# Side-chain replacements in a minibinder for a Burkholderia DUF86 domain-containing protein

Target, a DUF86 domain-containing protein from Burkholderia (possibly one domain of it): MVVAKSRQELCAFIADSIHMIVHGHIQGYDFSSFKVDPRAQDAVIYRLAVIGETANLLLKTYPVEIGRVEGLKRLLLLSNGMRNILIHQHWNISLRIVRETVVRDLHHLASHIDKLEASNR

Starting binder, 83 residues: PPLLSPAFLRRLRRLLKEAIARFRADNGRPTRPEDVSDDEIARFMAEYPDLVLYHVTRHLTDDEVDRLLDIIDDEQARFGDDQ

Modelled complex:
Amino acid sequence: MVVAKSRQELCAFIADSIHMIVHGHIQGYDFSSFKVDPRAQDAVIYRLAVIGETANLLLKTYPVEIGRVEGLKRLLLLSNGMRNILIHQHWNISLRIVRETVVRDLHHLASHIDKLEASNR
Amino acid sequence: PPLLSPAFLRRLRRLLKEAIARFRADNGRPTRPEDVSDDEIARFMAEYPDLVLYHVTRHLTDDEVDRLLDIIDDEQARFGDDQ
């Protein structure tokens, strides 16, 4: 039997994964430099997919708690949508879209995850 | 106002046209958003629901996302069952 992950564990995993992307894998890149670096691309794509999978698990396991933070549900669905594209529709992936998700959406996801964690203190 | 207000549907249509245009531009087939037909919107929602979720939900409230999910389900049932 697999031990169920707590809400706190799922949130921490998402936050850690965002940190690795923002402060590690993508830091110092613009699109032109990202476009020609397959190691950075693979690292970012892997972490986005893991974030999306964890987002889906959070949506399924803690729907009531997620519903109490306005905007969190849509960001988790967005993240899971990106993961599904990355995993199942690889030929439909634009590197521009991948980078855009990182620079635009991950900040908001991290902020809303922080709100969820704060609401339980 | 009703759950599927005309204002929401107009805004959703605009967002979907922009999403389709972006998708086509990324795939080397640029199209202006205003040139995207309602039939193309319906098929895009049925065929590429994950792209819809990715591009559109960032502009919506959580309640509006719930309405979008219902619309996607309806379009998928409409086109997916025609196989």

The target site has a largely nonpolar helical centre, including Leu78, Met82, Ile85 and Ile97. Lys73 and Arg74 flank it on one side, and Asn92, Ser94 and Arg96 on the other. The binder lays helix 3 across the centre, helix 4 by target Lys73 and helix 1 by target Ser94.

All structures and binding effects here are computed estimates that await experimental testing. Each mutant is made from and compared with the template, the best design so far. Replacements always refer to the binder.

## 1. p.Arg22Asp + p.Tyr48Gln + p.Leu53Thr + p.Tyr54Ala

Binder Arg22 forms a salt bridge with target Glu100, while Tyr48 and Leu53 only graze the target. Binder Tyr54 packs against target Leu78, Met82, Ile85, Ile97 and Thr101, hydrogen-bonding to the last two.

In the prediction, this mutant looks like a worse binder than the template, and it has no reliable placement. Losing the ring or the salt bridge could contribute, but the four changes cannot be separated.

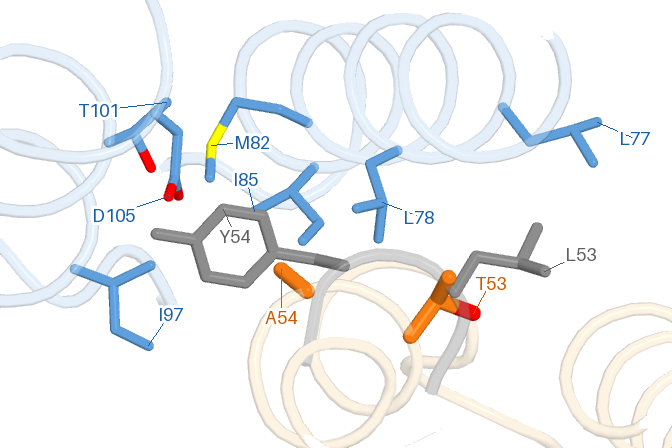
Binder p.Tyr54Ala and p.Leu53Thr near target Leu78, Met82 and Ile97, with old side chains gray, new ones orange and target residues blue. In every panel, a dashed line is a polar contact in that particular model; the description keeps to bonds found in a majority of the models.

## 2. p.Asn27Phe + p.Leu53Val

Binder Asn27, in helix 1, has no steady target contact. Binder Leu53, in helix 3, brushes target Leu77 and Leu78.

The binder with this pair is a stronger predicted hit and becomes the template. Its Phe27 and Phe23 pack on target Asn92, and its Val53 on target Leu77. Added surface burial at either position may explain the gain.

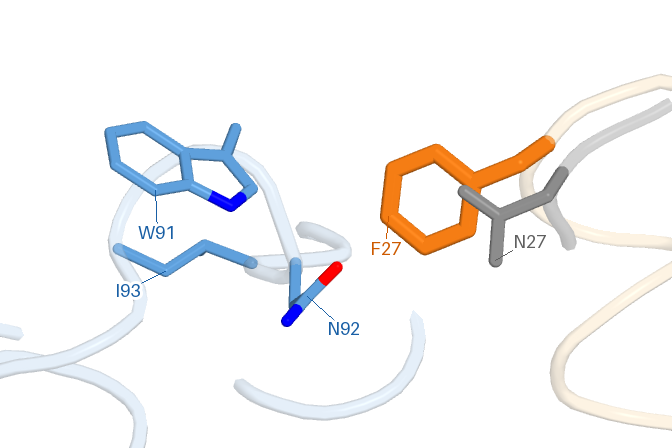
Binder p.Asn27Phe beside target Trp91, Asn92 and Ile93.

## 3. p.Tyr54Ala

Binder Tyr54 lies on the target's nonpolar centre, hydrogen-bonded to target Thr101 and the Ile97 backbone.

The computed effect on binding is strongly detrimental, with no dependable pose. A methyl group can reproduce neither the ring's reach nor its hydrogen bonds, which this template apparently relies on.

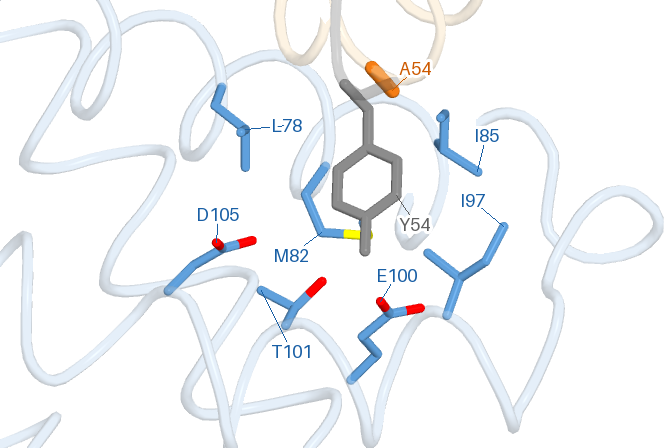
Binder p.Tyr54Ala among target Leu78, Met82, Ile85, Ile97 and Thr101.

## 4. p.Arg58Tyr + p.Asp62Tyr

Binder Arg58, in helix 3, pairs with target Asp105, packs on target Leu78 and makes a backbone hydrogen bond to target Arg74. Binder Asp62, in helix 4, hydrogen-bonds to the target backbone at Gly71 and Arg74.

Against the template, predicted binding is far weaker, and the complex is poorly defined. Bulky, neutral rings are probably ill suited to one or both of these polar roles.

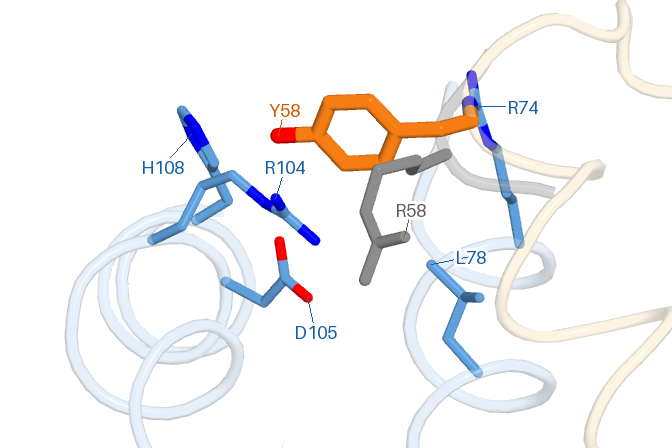
Binder p.Arg58Tyr near target Arg74, Leu78 and Asp105.

## 5. p.Phe23His + p.Tyr54Ala

Binder Phe23, in helix 1, rests on target Asn92. Binder Tyr54 still covers the nonpolar centre.

The pair seems to enhance predicted affinity and is carried forward. Binder His23 keeps the contact with target Asn92, while Ala54 only skims the centre. Binder Phe27 gains packing on target Ser94, and binder Asp62 on target Glu70.

Only His23 distinguishes this from mutant 3, so it makes Ala54 workable here, although the contacts do not show how. A replacement's cost can depend on the rest of the sequence.

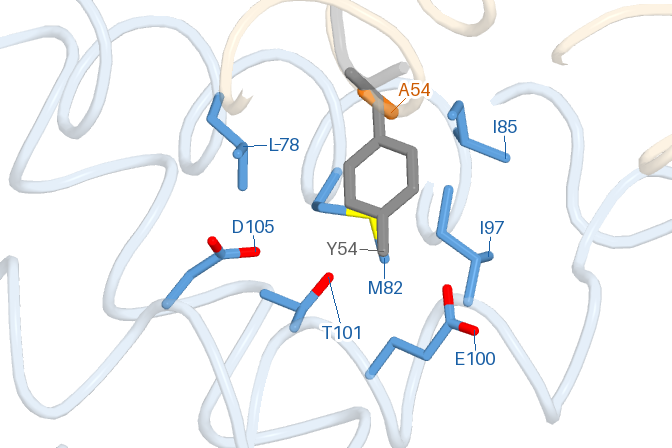
Binder p.Tyr54Ala facing target Leu78, Met82, Ile85 and Ile97.

## 6. p.His55Thr

Binder His55, in helix 3, packs against target Ile97.

The modelled mutant looks like a better binder and becomes the template. Binder Thr55 retains that contact, and its compact, methyl-bearing side chain may suit isoleucine better than imidazole does. Binder Tyr48 gains packing on target Asn92, while binder Leu51 and Asp62 lose theirs on target Asn92 and Glu70, respectively.

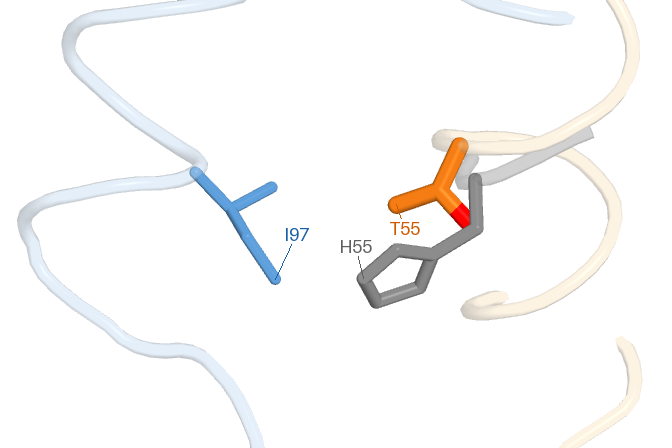
Binder p.His55Thr against target Ile97.

## 7. p.Arg22Ile + p.Asp50Ser + p.Leu51Asn + p.Arg58Lys

Binder Arg22 pairs with target Glu100 but lies near the like-charged target Arg96. In binder helix 3, Asp50 hydrogen-bonds to target Asn84, Leu51 packs on target Ile85, and Arg58 pairs with target Asp105.

This binder is a much weaker predicted hit, with no settled position. Possible causes include shortening residue 50 and placing a polar amide against target Ile85.

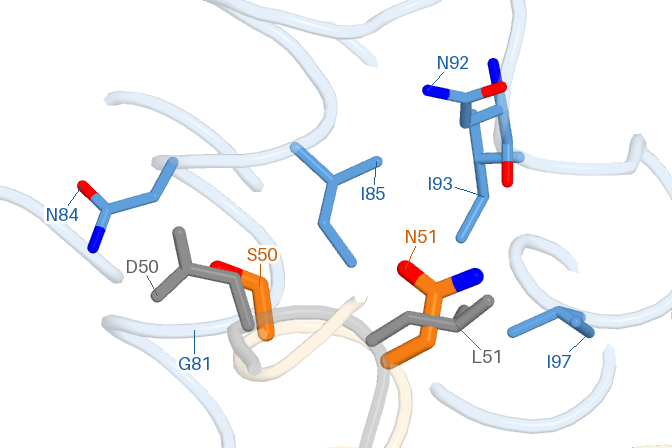
Binder p.Asp50Ser and p.Leu51Asn, overlaid on the template's pose, near target Asn84 and Ile85.

## 8. p.Arg22Glu + p.Tyr48Asn

Binder Arg22 contacts both Glu100 and Arg96 of the target. Binder Tyr48, in a loop, packs on target Asn92.

The predicted effect on binding is favorable, and both replacements are kept. Binder Glu22 forms a salt bridge with target Arg96, and binder Asn48 and His23 both hydrogen-bond to target Asn92. Turning repulsion into attraction may help, as may giving the target's amide polar partners, but neither change is isolated.

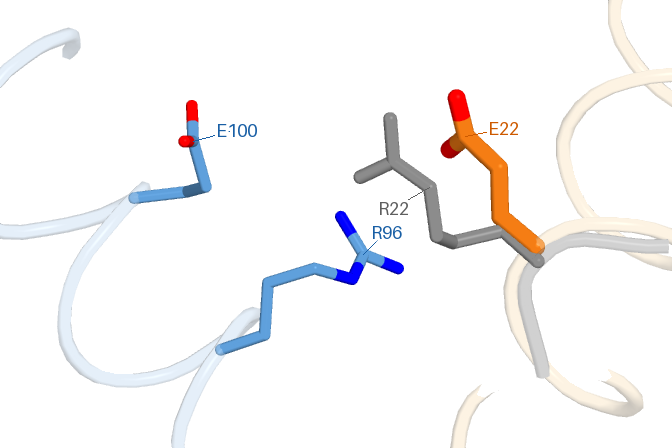
Binder p.Arg22Glu with target Arg96 and Glu100.

## 9. p.Glu47Asp + p.Val53Ala + p.Ala54Leu + p.Asp66Ser

Binder Glu47 grazes target Gln89, while binder Val53 and Ala54 pack on target Leu77 and Met82, respectively. Binder Asp66, in helix 4, pairs with target Lys73.

Relative to the template, computed binding is far weaker. Binder Leu54 reaches target Met82 and Ile97, but Ala53 leaves target Leu77, and Asp47 and Ser66 make no steady contact. Binder Asp50, Arg58 and Asp62 each lose a hydrogen bond. These losses appear to outweigh the added packing and a new salt bridge from binder Asp62 to target Arg74.

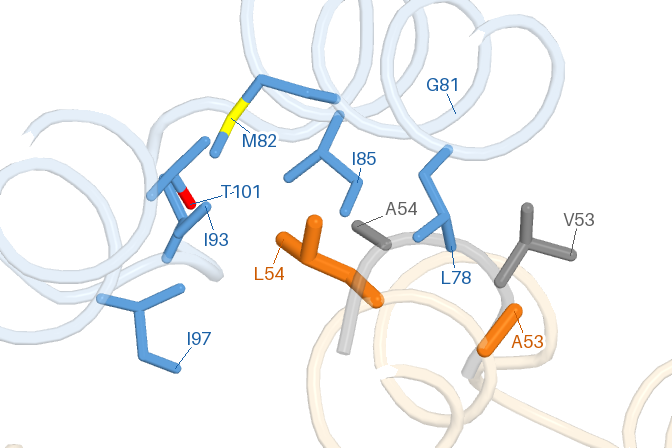
Binder p.Ala54Leu and p.Val53Ala near target Leu78, Met82 and Ile97.

## 10. p.Asp26Gln + p.Asp50His + p.Ala54Ser + p.Arg58Met

Binder Asp26, in helix 1, hydrogen-bonds to target Ser94 and pairs with target Arg96. Binder Asp50, Ala54 and Arg58 engage target Asn84, Met82 and Asp105, respectively.

The combination seems to diminish predicted affinity sharply, leaving the pose uncertain. Neutral side chains at 26 and 58 cannot form salt bridges, which may account for part of the drop.

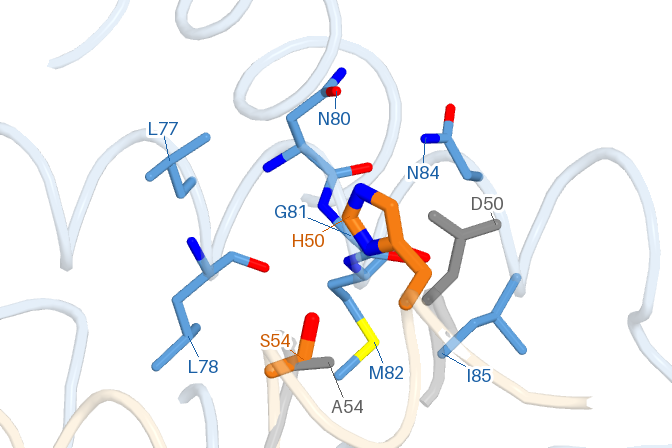
Binder p.Asp50His and p.Ala54Ser, overlaid on the template's pose, near target Gly81, Met82 and Asn84.

## 11. p.Phe27Trp + p.Asp50Gly

Binder Phe27 packs on target Asn92 and Ile93. Binder Asp50 lies against target Gly81, Asn84 and Ile85, hydrogen-bonded to Asn84.

In the model, this looks like a far worse binder, without a trustworthy pose. Glycine removes the hydrogen-bonding side chain and may loosen helix 3. Alternatively, tryptophan may crowd the target loop.

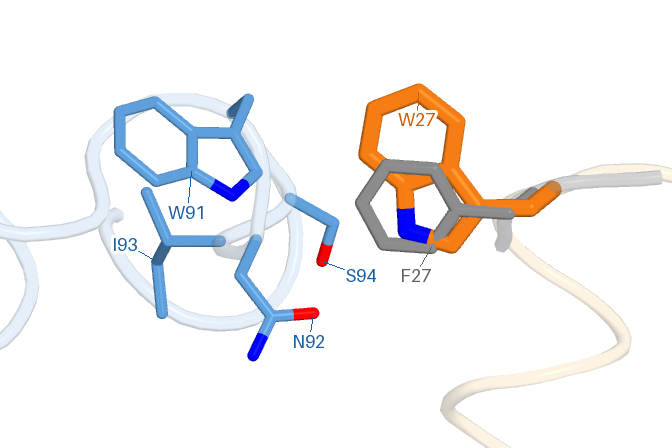
Binder p.Phe27Trp, overlaid on the template's pose, beside target Asn92 and Ile93.

## 12. p.Glu22Asp + p.Asp50Glu + p.Thr57Val + p.Arg58Lys

Binder Glu22, Asp50 and Arg58 engage target Arg96, Asn84 and Asp105, respectively. Binder Thr57, in helix 3, lightly touches target Arg74 and Leu78.

The resulting binder is a much weaker predicted hit and cannot be placed reliably. Every charge is preserved, which suggests that side-chain length or shape matters at one or more of these positions.

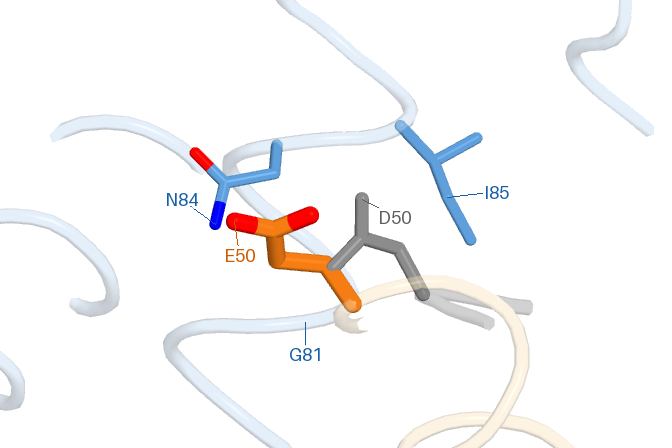
Binder p.Asp50Glu against target Gly81, Asn84 and Ile85.

## 13. p.His23Ile + p.Asp26His

Binder His23 hydrogen-bonds to target Asn92, and binder Asp26 engages target Ser94 and Arg96.

The modelled effect on binding is strongly detrimental, and no clear pose emerges. Isoleucine has no side-chain hydrogen-bonding group and histidine lacks the negative charge, so helix 1 may lose its polar hold.

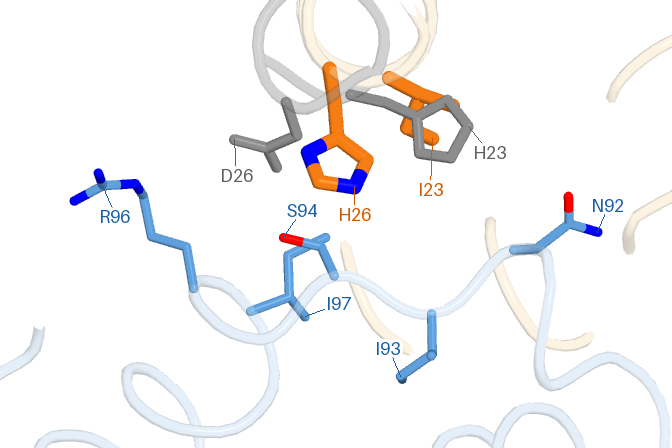
Binder p.Asp26His and p.His23Ile near target Asn92, Ser94 and Arg96.

## 14. p.Pro1Ser + p.Leu4Pro + p.Leu51Met + p.Val65Ala

Binder Pro1 and Leu4, in the N-terminal loop, make no steady target contact. Binder Leu51 packs on target Ile85, and binder Val65, in helix 4, on target Arg74.

Against the template, predicted binding is stronger, and all four are carried forward. Binder Met51 spans target Ile85, Asn92, Ile93 and Ile97, Ala65 retains its contact, and residues 1 and 4 remain uninvolved. Binder Ala54 adds packing on target Gly81, and Asp62 a hydrogen bond to the target Lys73 backbone. Methionine's flexible reach is a plausible contributor, though it is not tested alone.

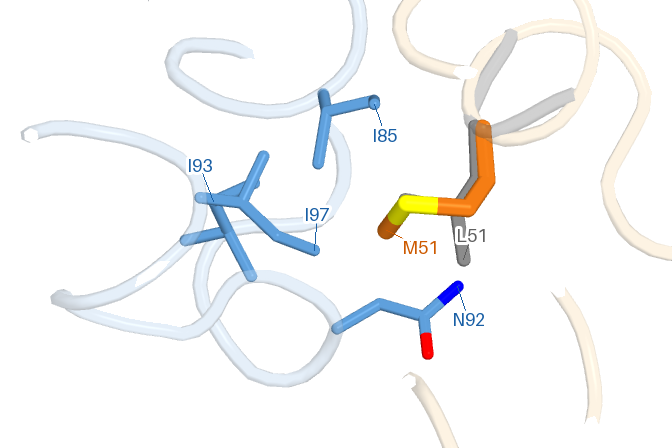
Binder p.Leu51Met among target Ile85, Asn92, Ile93 and Ile97.

## 15. p.Arg58Gly + p.Asp66Val

Binder Arg58 and Asp66 form salt bridges with target Asp105 and Lys73, respectively.

The pair seems to reduce predicted affinity greatly, and the binder's placement becomes unreliable. Neither new residue is charged, and both favor helices less than alanine does, so lost pairing and weakened structure are both possible causes.

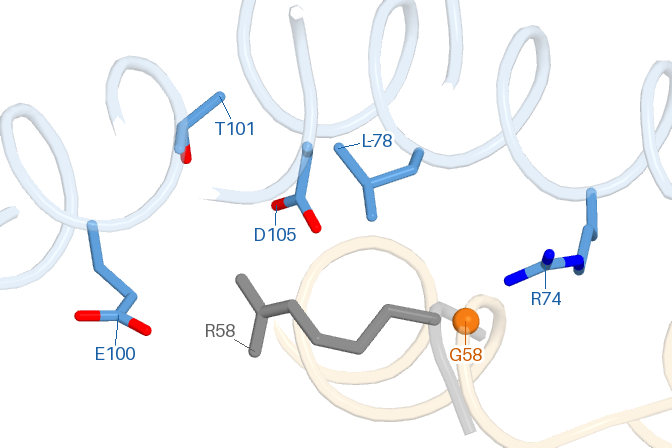
Binder p.Arg58Gly, overlaid on the template's pose, near target Arg74 and Asp105.

## 16. p.Glu22Lys + p.Asp26Glu

Binder Glu22 and Asp26 both pair with target Arg96, and Asp26 also hydrogen-bonds to target Ser94.

This mutant looks like a far worse binder in the prediction, with no convincing pose. Lysine may restore repulsion with target Arg96, although earlier templates tolerate arginine here. The longer acid at 26 may also overshoot target Ser94.

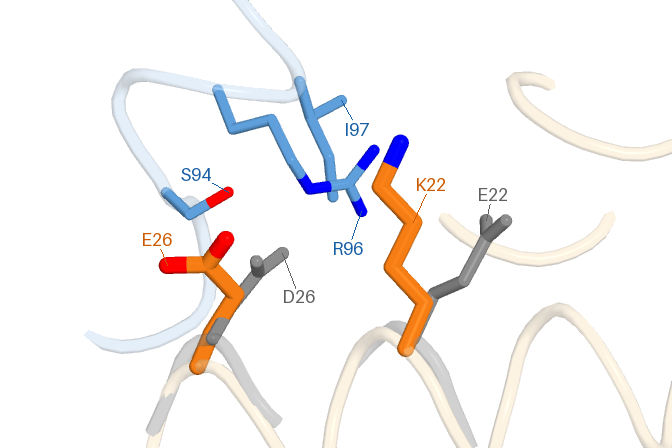
Binder p.Asp26Glu and p.Glu22Lys, overlaid on the template's pose, near target Ser94 and Arg96.

## 17. p.Arg58Ala + p.Asp62Ser

Binder Arg58 pairs with target Asp105. Binder Asp62 hydrogen-bonds to the target backbone at Gly71, Lys73 and Arg74.

This binder is a much weaker predicted hit, and its position is unresolved. Alanine cannot make the salt bridge, and serine probably cannot engage several backbone groups as a carboxylate can.

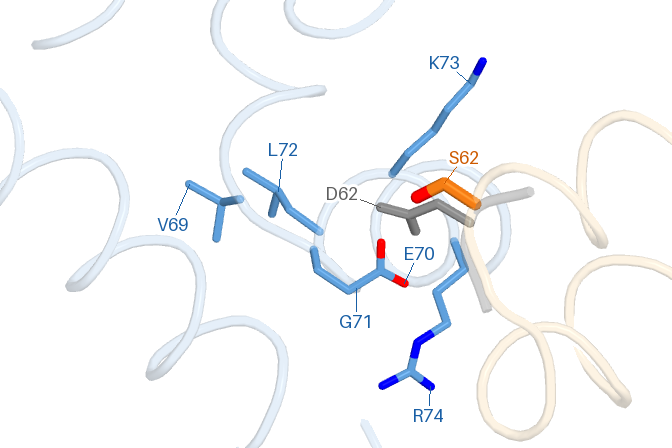
Binder p.Asp62Ser, overlaid on the template's pose, beside target Gly71, Lys73 and Arg74.

## Final design and site preferences

Mutant 14 is the best design overall, with a confidently modelled interface and far better predicted binding than the start.

Final binder: SPLPSPAFLRRLRRLLKEAIAEHRADFGRPTRPEDVSDDEIARFMAENPDMVVATVTRHLTDDEADRLLDIIDDEQARFGDDQ

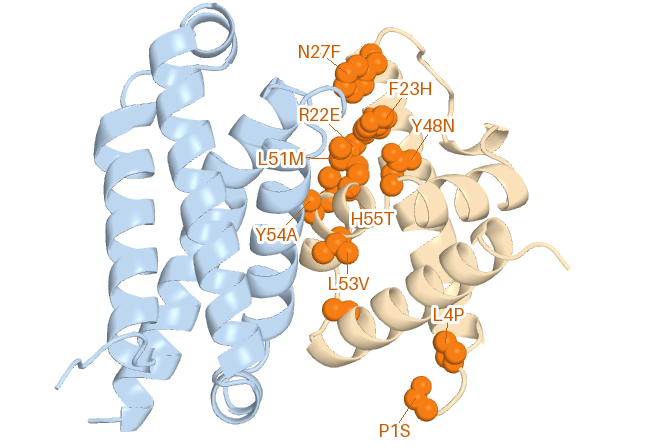
The final complex, with the target pale blue, the binder pale orange and side chains that differ from the start as orange spheres.

At the centre, the predictions favor close nonpolar packing from binder helix 3: Met51 across target Ile85, Ile93 and Ile97, Val53 on target Leu77, and Thr55 on target Ile97. Position 54 depends on context, with alanine succeeding only alongside binder His23.

On one flank, they favor binder acids Glu22 and Asp26 facing target Arg96, hydrogen-bonding His23 and Asn48 at target Asn92, and Phe27 packed on the same loop. Elsewhere they favor retaining binder Asp50 at target Asn84, Arg58 at target Asp105, Asp62 against the target backbone around Gly71, and Asp66 at target Lys73.

The predictions argue against neutralizing or resizing these polar anchors. Every mutant altering binder position 26, 50, 58, 62 or 66 fares far worse, including those that conserve charge, although each carries other replacements that may share the responsibility.